# Reading the interface of a minibinder against a Holliday-junction resolvase

The target was the Holliday-junction resolvase from Casjensviridae.

Target sequence: MTWLTDWRNVINGKPPRGDILPTDKHRVEKDVEQKWCAVAKRHGWKAYKFSSPGNSSVPDRMFIRNGFVFFIEFKRPGGKATDNQLEEHKELRRKGMIVWVIDYFDKEFAEWIFE

Starting binder sequence: DAMEAQVEELVARAREAKAAGDREGIANVARSIKLVKYRLAGGLFSDDREENPEKLVQLLAQLKDAQEFLKRN

Predicted starting complex, target first:
Amino acid sequence: MTWLTDWRNVINGKPPRGDILPTDKHRVEKDVEQKWCAVAKRHGWKAYKFSSPGNSSVPDRMFIRNGFVFFIEFKRPGGKATDNQLEEHKELRRKGMIVWVIDYFDKEFAEWIFE
Amino acid sequence: DAMEAQVEELVARAREAKAAGDREGIANVARSIKLVKYRLAGGLFSDDREENPEKLVQLLAQLKDAQEFLKRN
């Protein structure tokens, strides 16, 4: 079986297959997060851990470069935002922020996003 | 819809800026393309992912083509 790195799989709601071997689908959330952060940092983005005292539902990371700011919540493959996270994401979006929920890593797509 | 119209406008601005040799216009539209790219990618990475992502794929492909067009000499 050929694993394909294809951002069209991402867009079609399918997991990326190029960077995920069968053994990798059980990897914890921090491995996905570390890969995305590494690409972003290589392209000059700040990738700060984000926390808010008294609000445990804020996204995991804040990404900043050249006046662009957005948030990413990282999940294990197949993972979903909790109900509290969903409400927090809606509030951030109402305030004009971009919030992503990511449960996999695609190198080609990440390189294009952060370039 | 509004996002589709925005992408079409950016593609047209990219063509016009490059044809005119407008360096400032090229830089401005390149930044605008990045902003719209981040917002469109949000539709793929939302808590409730787009049910029909084919239009999003098409719009993202148009933005990528416009970025490549602007990079060519």

Every structure and every effect on binding described here came from computation, not from an experiment.

## The binder's loop and flanking helices

The binder with Asp47Leu was predicted to bind the target about as avidly as the starting sequence, which stayed the template, the best design so far. In the binder's loop, Asp47 had touched target Leu86, hydrogen-bonded to His89 and formed a salt bridge with Arg93. Leucine instead lay against target Val101 and Asp103, while binder Asp48 took over the salt bridge, which may explain the even outcome.

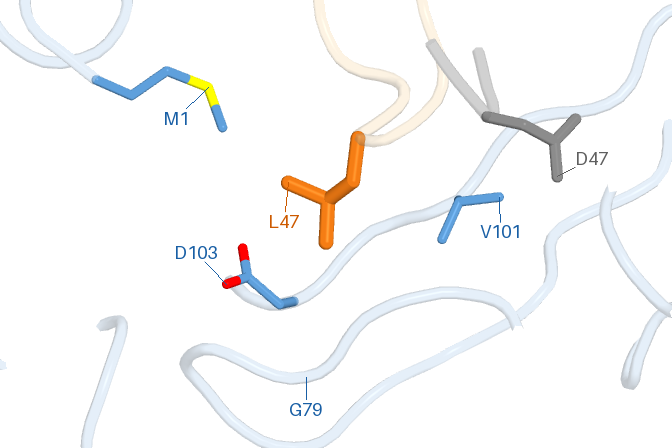
Asp47Leu near target Val101 and Asp103, with the old binder laid onto the new pose, the old side chain gray, the new one orange and target residues blue. Only one of the repeated predictions is pictured each time, with dashes for its possible hydrogen bonds; the text counts only contacts that most of the models share.

In mutant Lys71His, predicted target binding was preserved, and the template was kept. Lys71, on the binder's third helix, had formed a salt bridge with target Glu115, whereas histidine found no lasting partner. That charge pair probably contributed little.

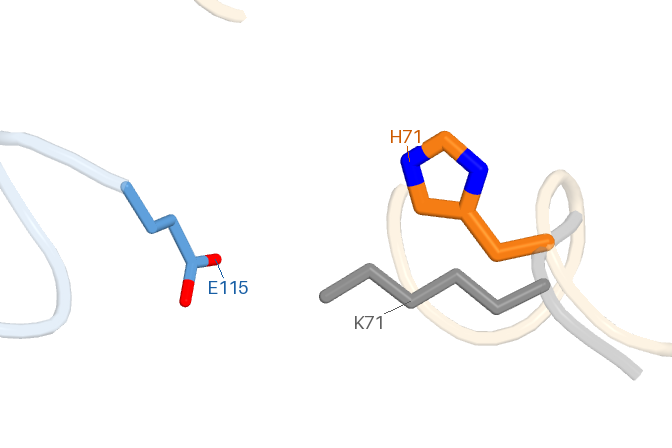
Lys71His beside target Glu115.

Binding-wise, the Gly42Tyr variant was predicted to be severely impaired. Gly42, on the binder's second helix, had only grazed target Trp100. The variant could not be placed reliably on the target, so there were no new contacts to interpret. Glycine has no side chain, and a ring may simply not have fitted.

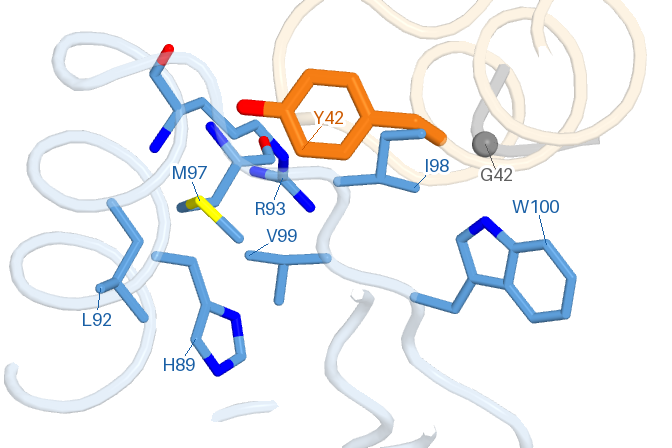
Gly42Tyr laid onto the template's pose, near target Arg93, Ile98, Val99 and Trp100.

The binder with Arg39Phe and Asp47Gln was expected to bind less avidly than the template. On the second helix, Arg39 had rested against target Ile98, which phenylalanine hardly reached. Gln47 traded the aspartate's contacts for others, including hydrogen bonds to the target backbone at Gly79 and Ala81. Binder Lys37 and Tyr38 also lost hydrogen bonds to target Ile113 and Trp100, respectively. Neither substitution could be blamed alone.

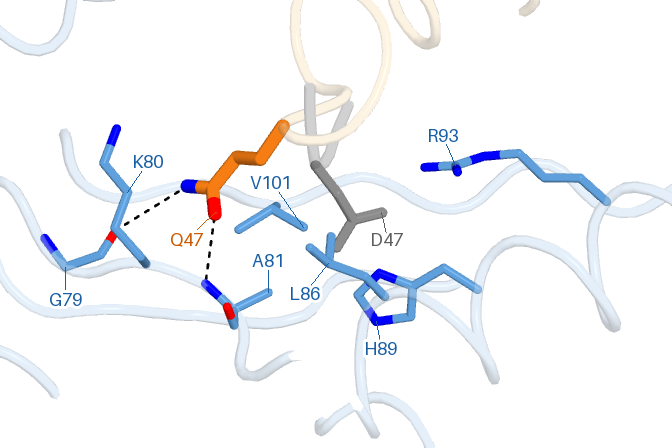
Asp47Gln among target Gly79, Lys80, Ala81, His89 and Arg93.

## The second helix beside target Phe68

For mutant Leu35Ala, computed target binding was enhanced, and this design became the template. Leu35 had packed against target Phe68, whereas alanine only brushed it, and binder Arg39 lost its contact with target Ile98. The contacts did not explain the gain. Alanine favors helices, and its small size might have eased the fit beside the ring.

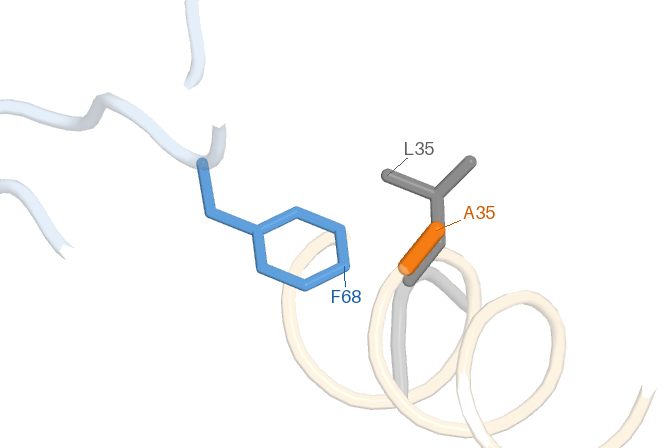
Leu35Ala beside target Phe68.

In predicted binding, the variant with Arg31Glu and Tyr38Ile was improved, and both substitutions joined Leu35Ala in the template. Arg31 had touched target Phe68 and hydrogen-bonded to the backbone of Asn66; glutamate scarcely reached Asn66. Tyr38 had lain against target Trp45, Phe68 and Ile113. Isoleucine nestled among Trp45, Phe68, Phe70, Ile98 and Trp100, with its backbone hydrogen-bonded to Trp100. A compact, branched side chain plausibly suited this hydrophobic patch, although neither substitution was tested alone.

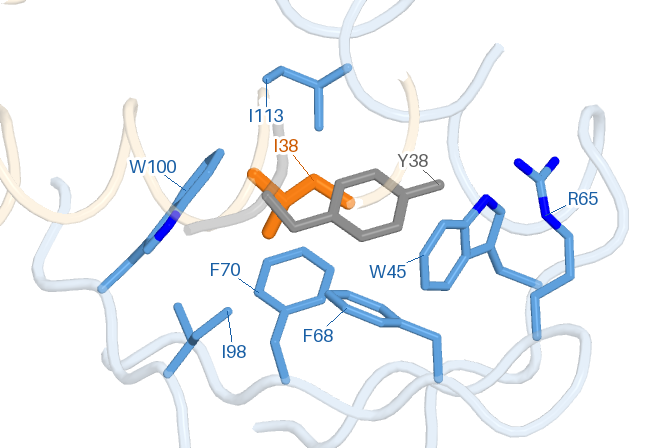
Tyr38Ile among target Trp45, Phe68, Phe70, Ile98 and Trp100.

## The loop beside target Tyr104

The binder with Phe45Gln and Lys64Thr was predicted to bind less avidly than the template. Phe45, in the loop, had packed against target Trp100, Ile102, Tyr104 and Phe109. Glutamine kept Trp100 and Phe109 and hydrogen-bonded to Tyr104. On the third helix, Lys64 had reached target Trp3, Leu4 and Trp112, while the shorter threonine touched Met1 and Leu4. Either loss of packing could have mattered.

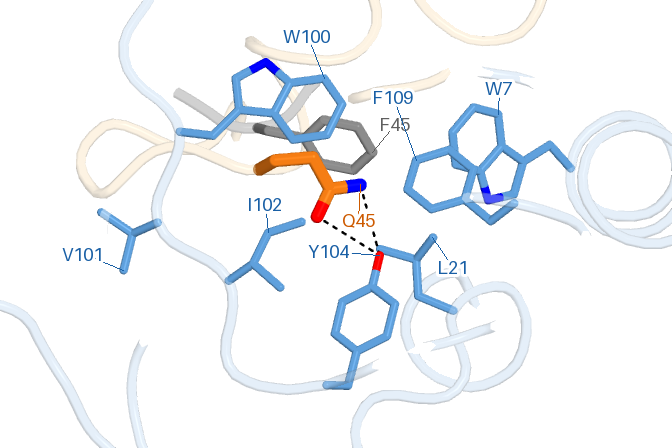
Phe45Gln near target Trp100, Ile102, Tyr104 and Phe109.

With Phe45Gln alone, modelled target binding was preserved, and the template stayed as it was. Glutamine packed against target Trp100 and Tyr104, retained the backbone hydrogen bond to Val101 and added a hydrogen bond to Tyr104, perhaps offsetting the lost ring. This pointed to Lys64Thr, alone or in combination, as the previous design's liability. Lysine's long hydrocarbon stem can lie along tryptophan rings in a way threonine cannot.

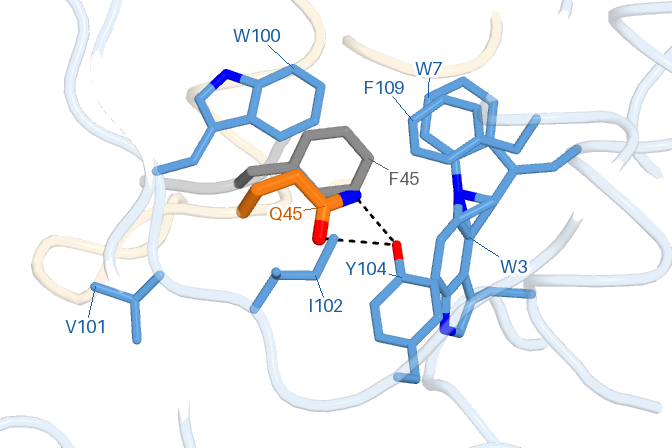
Phe45Gln with target Trp100, Val101 and Tyr104.

## The surface around target Trp100 and Trp112

Binding-wise, the variant with Ala35Gln and Ala41Val was computed to be impaired. Gln35 touched target Phe68, as alanine did in the current template. Ala41, also on the second helix, had rested on target Trp100, and valine additionally reached Trp3, Trp112 and Ile113. The binder shifted, and its third-helix residues Pro53, Val57 and Leu60 parted from target Ile11, Trp7 and Trp112. Local gains thus came with distant losses.

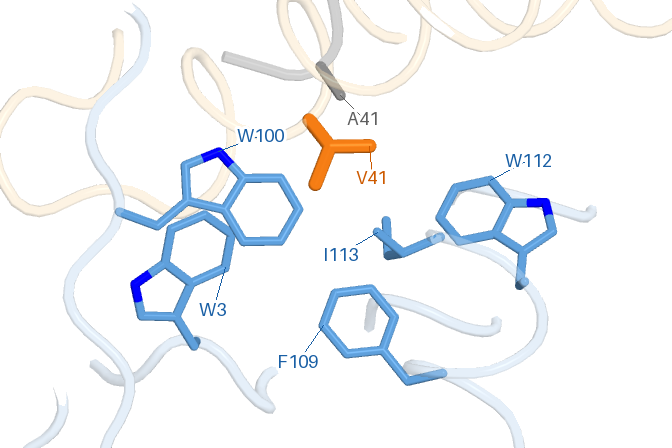
Ala41Val among target Trp3, Trp100, Trp112 and Ile113.

The binder with Ala30Lys and Ala41Val was expected to bind far less avidly than the template. Position 30, on the second helix, made no stable target contact before or after. Valine spread beyond target Trp100 to Phe109, Trp112 and Ile113. The pose moved again, separating binder Lys34, Lys37 and Pro53 from target Glu115, Ile113 and Ile11. Suspicion fell on the shared valine, though this pair could not isolate it.

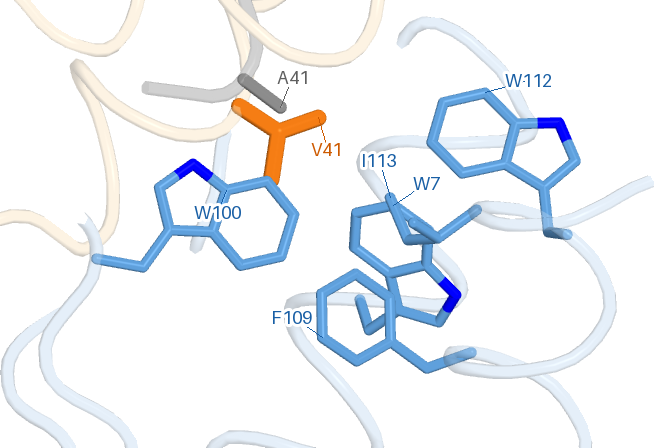
Ala41Val near target Trp7, Trp100, Phe109, Trp112 and Ile113.

In the mutant carrying Ala41Val and Phe45Gln, predicted target binding was diminished. Valine met target Trp100 and Phe109, while Gln45 hydrogen-bonded to Tyr104 but lacked the backbone bond to Val101. The binder shifted, and its Pro53, Val57 and Lys64 came off target Ile11, Trp7 and Trp112. Because Phe45Gln alone had been tolerated, valine was the likelier cause.

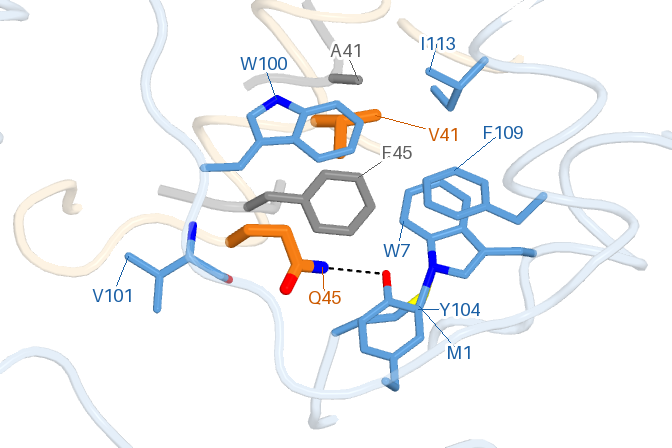
Phe45Gln and Ala41Val with target Trp100, Val101, Tyr104 and Phe109.

In computed binding, the variant with Ala41Ile and Lys64Tyr was greatly impaired. Isoleucine reached past target Trp100 to Phe109 and Ile113. Tyr64 kept target Trp112 but exchanged Trp3 and Leu4 for Ile11. The pose changed, and binder Pro53 and Val57 again lost their partners. This was consistent with crowding at position 41, although the tyrosine might have contributed.

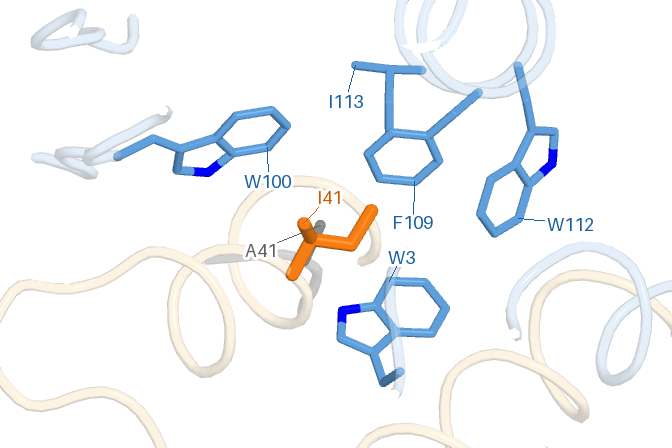
Ala41Ile among target Trp100, Phe109, Trp112 and Ile113.

The binder with Ala41Val alone was predicted to bind far less avidly than the template, so this substitution was sufficient for a large loss. Valine added target Phe109, Trp112 and Ile113 to alanine's contact with Trp100, with no evident losses elsewhere. Touching more residues did not mean fitting better. The space probably suited only a methyl group, and valine's branching is also less favorable in a helix.

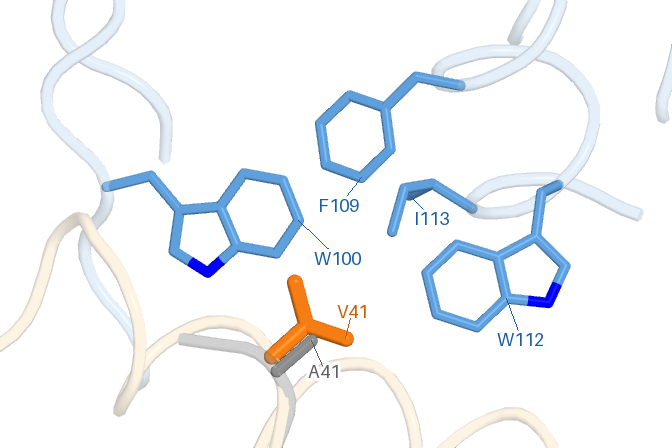
Ala41Val with target Trp100, Phe109, Trp112 and Ile113, the old binder laid onto the new pose.

For mutant Gly42Phe, modelled target binding was sharply diminished. Where glycine had just skimmed target Trp100, the ring pressed against Arg93, Ile98, Val99 and Trp100. Binder Ile38 lost its contact with target Ile98 and its backbone hydrogen bond to Trp100, and binder Ala35 left target Phe68. Together with Gly42Tyr, this suggested that an aromatic side chain here kept the helix from seating closely.

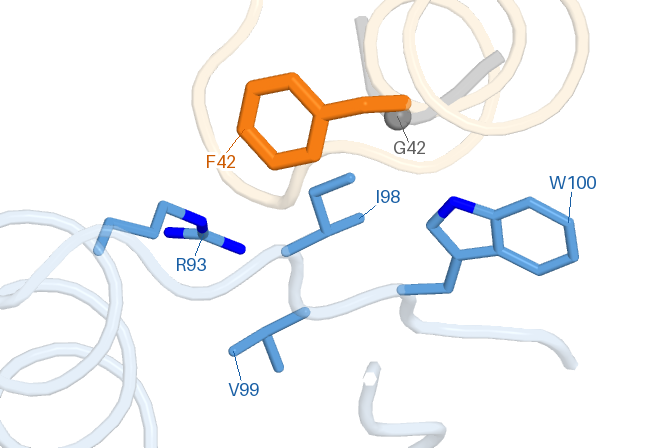
Gly42Phe against target Arg93, Ile98, Val99 and Trp100.

Binding-wise, the variant with Lys37Ile and Gln67Ile was predicted to be impaired. Lys37, on the second helix, had lain along target Trp112 and Ile113 and hydrogen-bonded to the Trp112 backbone; isoleucine kept only the Trp112 packing. Gln67, on the third helix, had also hydrogen-bonded to Trp112, whereas Ile67 made no lasting contact. The binder moved, and its Phe45 lost its hold on target Trp100 and Val101. The lost polar bonds may have helped set the pose, but their separate roles remained unresolved.

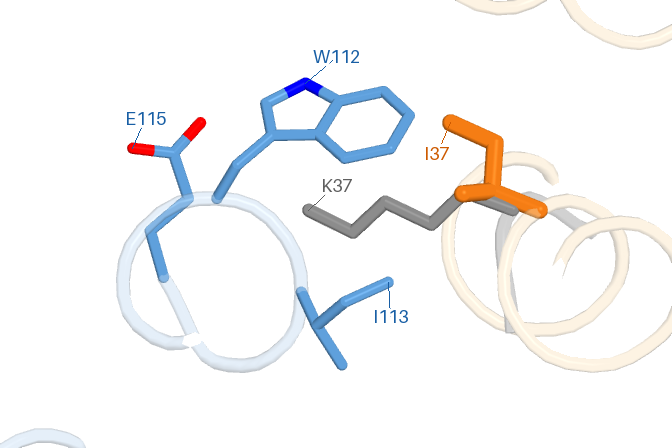
Lys37Ile beside target Trp112, Ile113 and Glu115.

The binder with Ala41Val and Phe45Ile was expected to bind less avidly than the template. Valine again reached target Phe109, Trp112 and Ile113. Ile45 kept target Trp100 and Ile102 and gained Leu4, but lost Tyr104, Phe109 and the backbone bond to Val101. As the pose shifted, binder Pro53 and Val57 disengaged. The contacts did not explain why this and some other pairs fared less badly than Ala41Val alone.

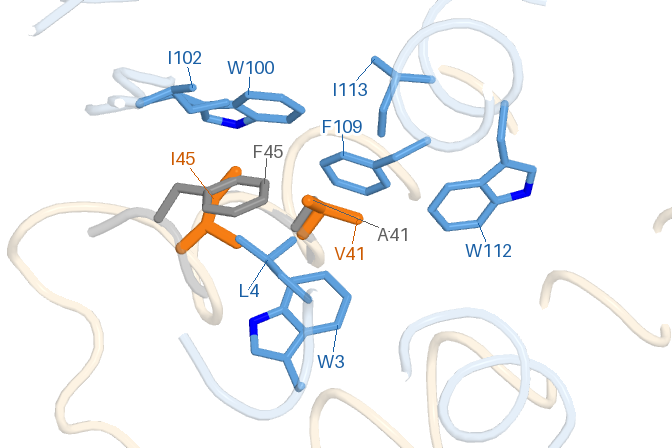
Phe45Ile and Ala41Val among target Leu4, Trp100, Ile102, Phe109 and Trp112.

## The interface as a whole

The best design carried Arg31Glu, Leu35Ala and Tyr38Ile. It was predicted to bind far better than the starting binder, with a confidently modelled interface.

Final binder sequence: DAMEAQVEELVARAREAKAAGDREGIANVAESIKAVKIRLAGGLFSDDREENPEKLVQLLAQLKDAQEFLKRN

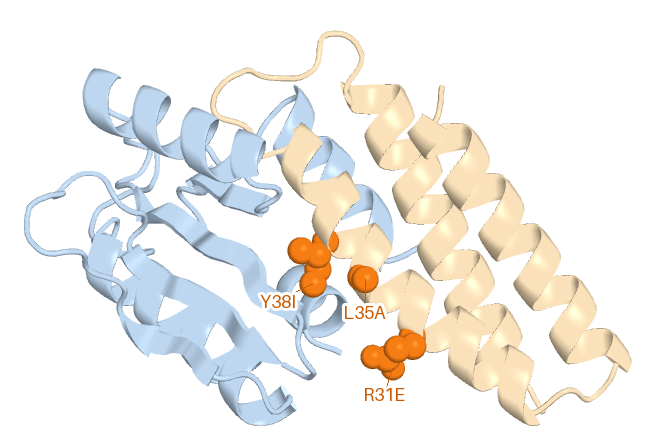
The final complex, with the target pale blue, the binder pale orange and the side chains that differ from the start as orange spheres.

The predictions favored a binder whose second helix sat close against the target's aromatic surface. That meant alanine at binder position 35, alanine at 41 and glycine at 42. Isoleucine at 38, favored together with glutamate at 31, filled the hydrophobic patch between target Trp45 and Trp100.

Around this core, the favored binder kept long polar side chains, Lys37, Lys64 and Gln67, against target Trp112, though these were only changed in pairs. Its nonpolar Pro53, Val57 and Leu60 held the third helix on target Ile11, Trp7 and Trp112. Other binder positions were more forgiving: 45 accepted glutamine, 47 leucine and 71 histidine, each without gain. Above all, the predictions argued against branched side chains at binder position 41 and aromatic rings at 42, even where they added contacts.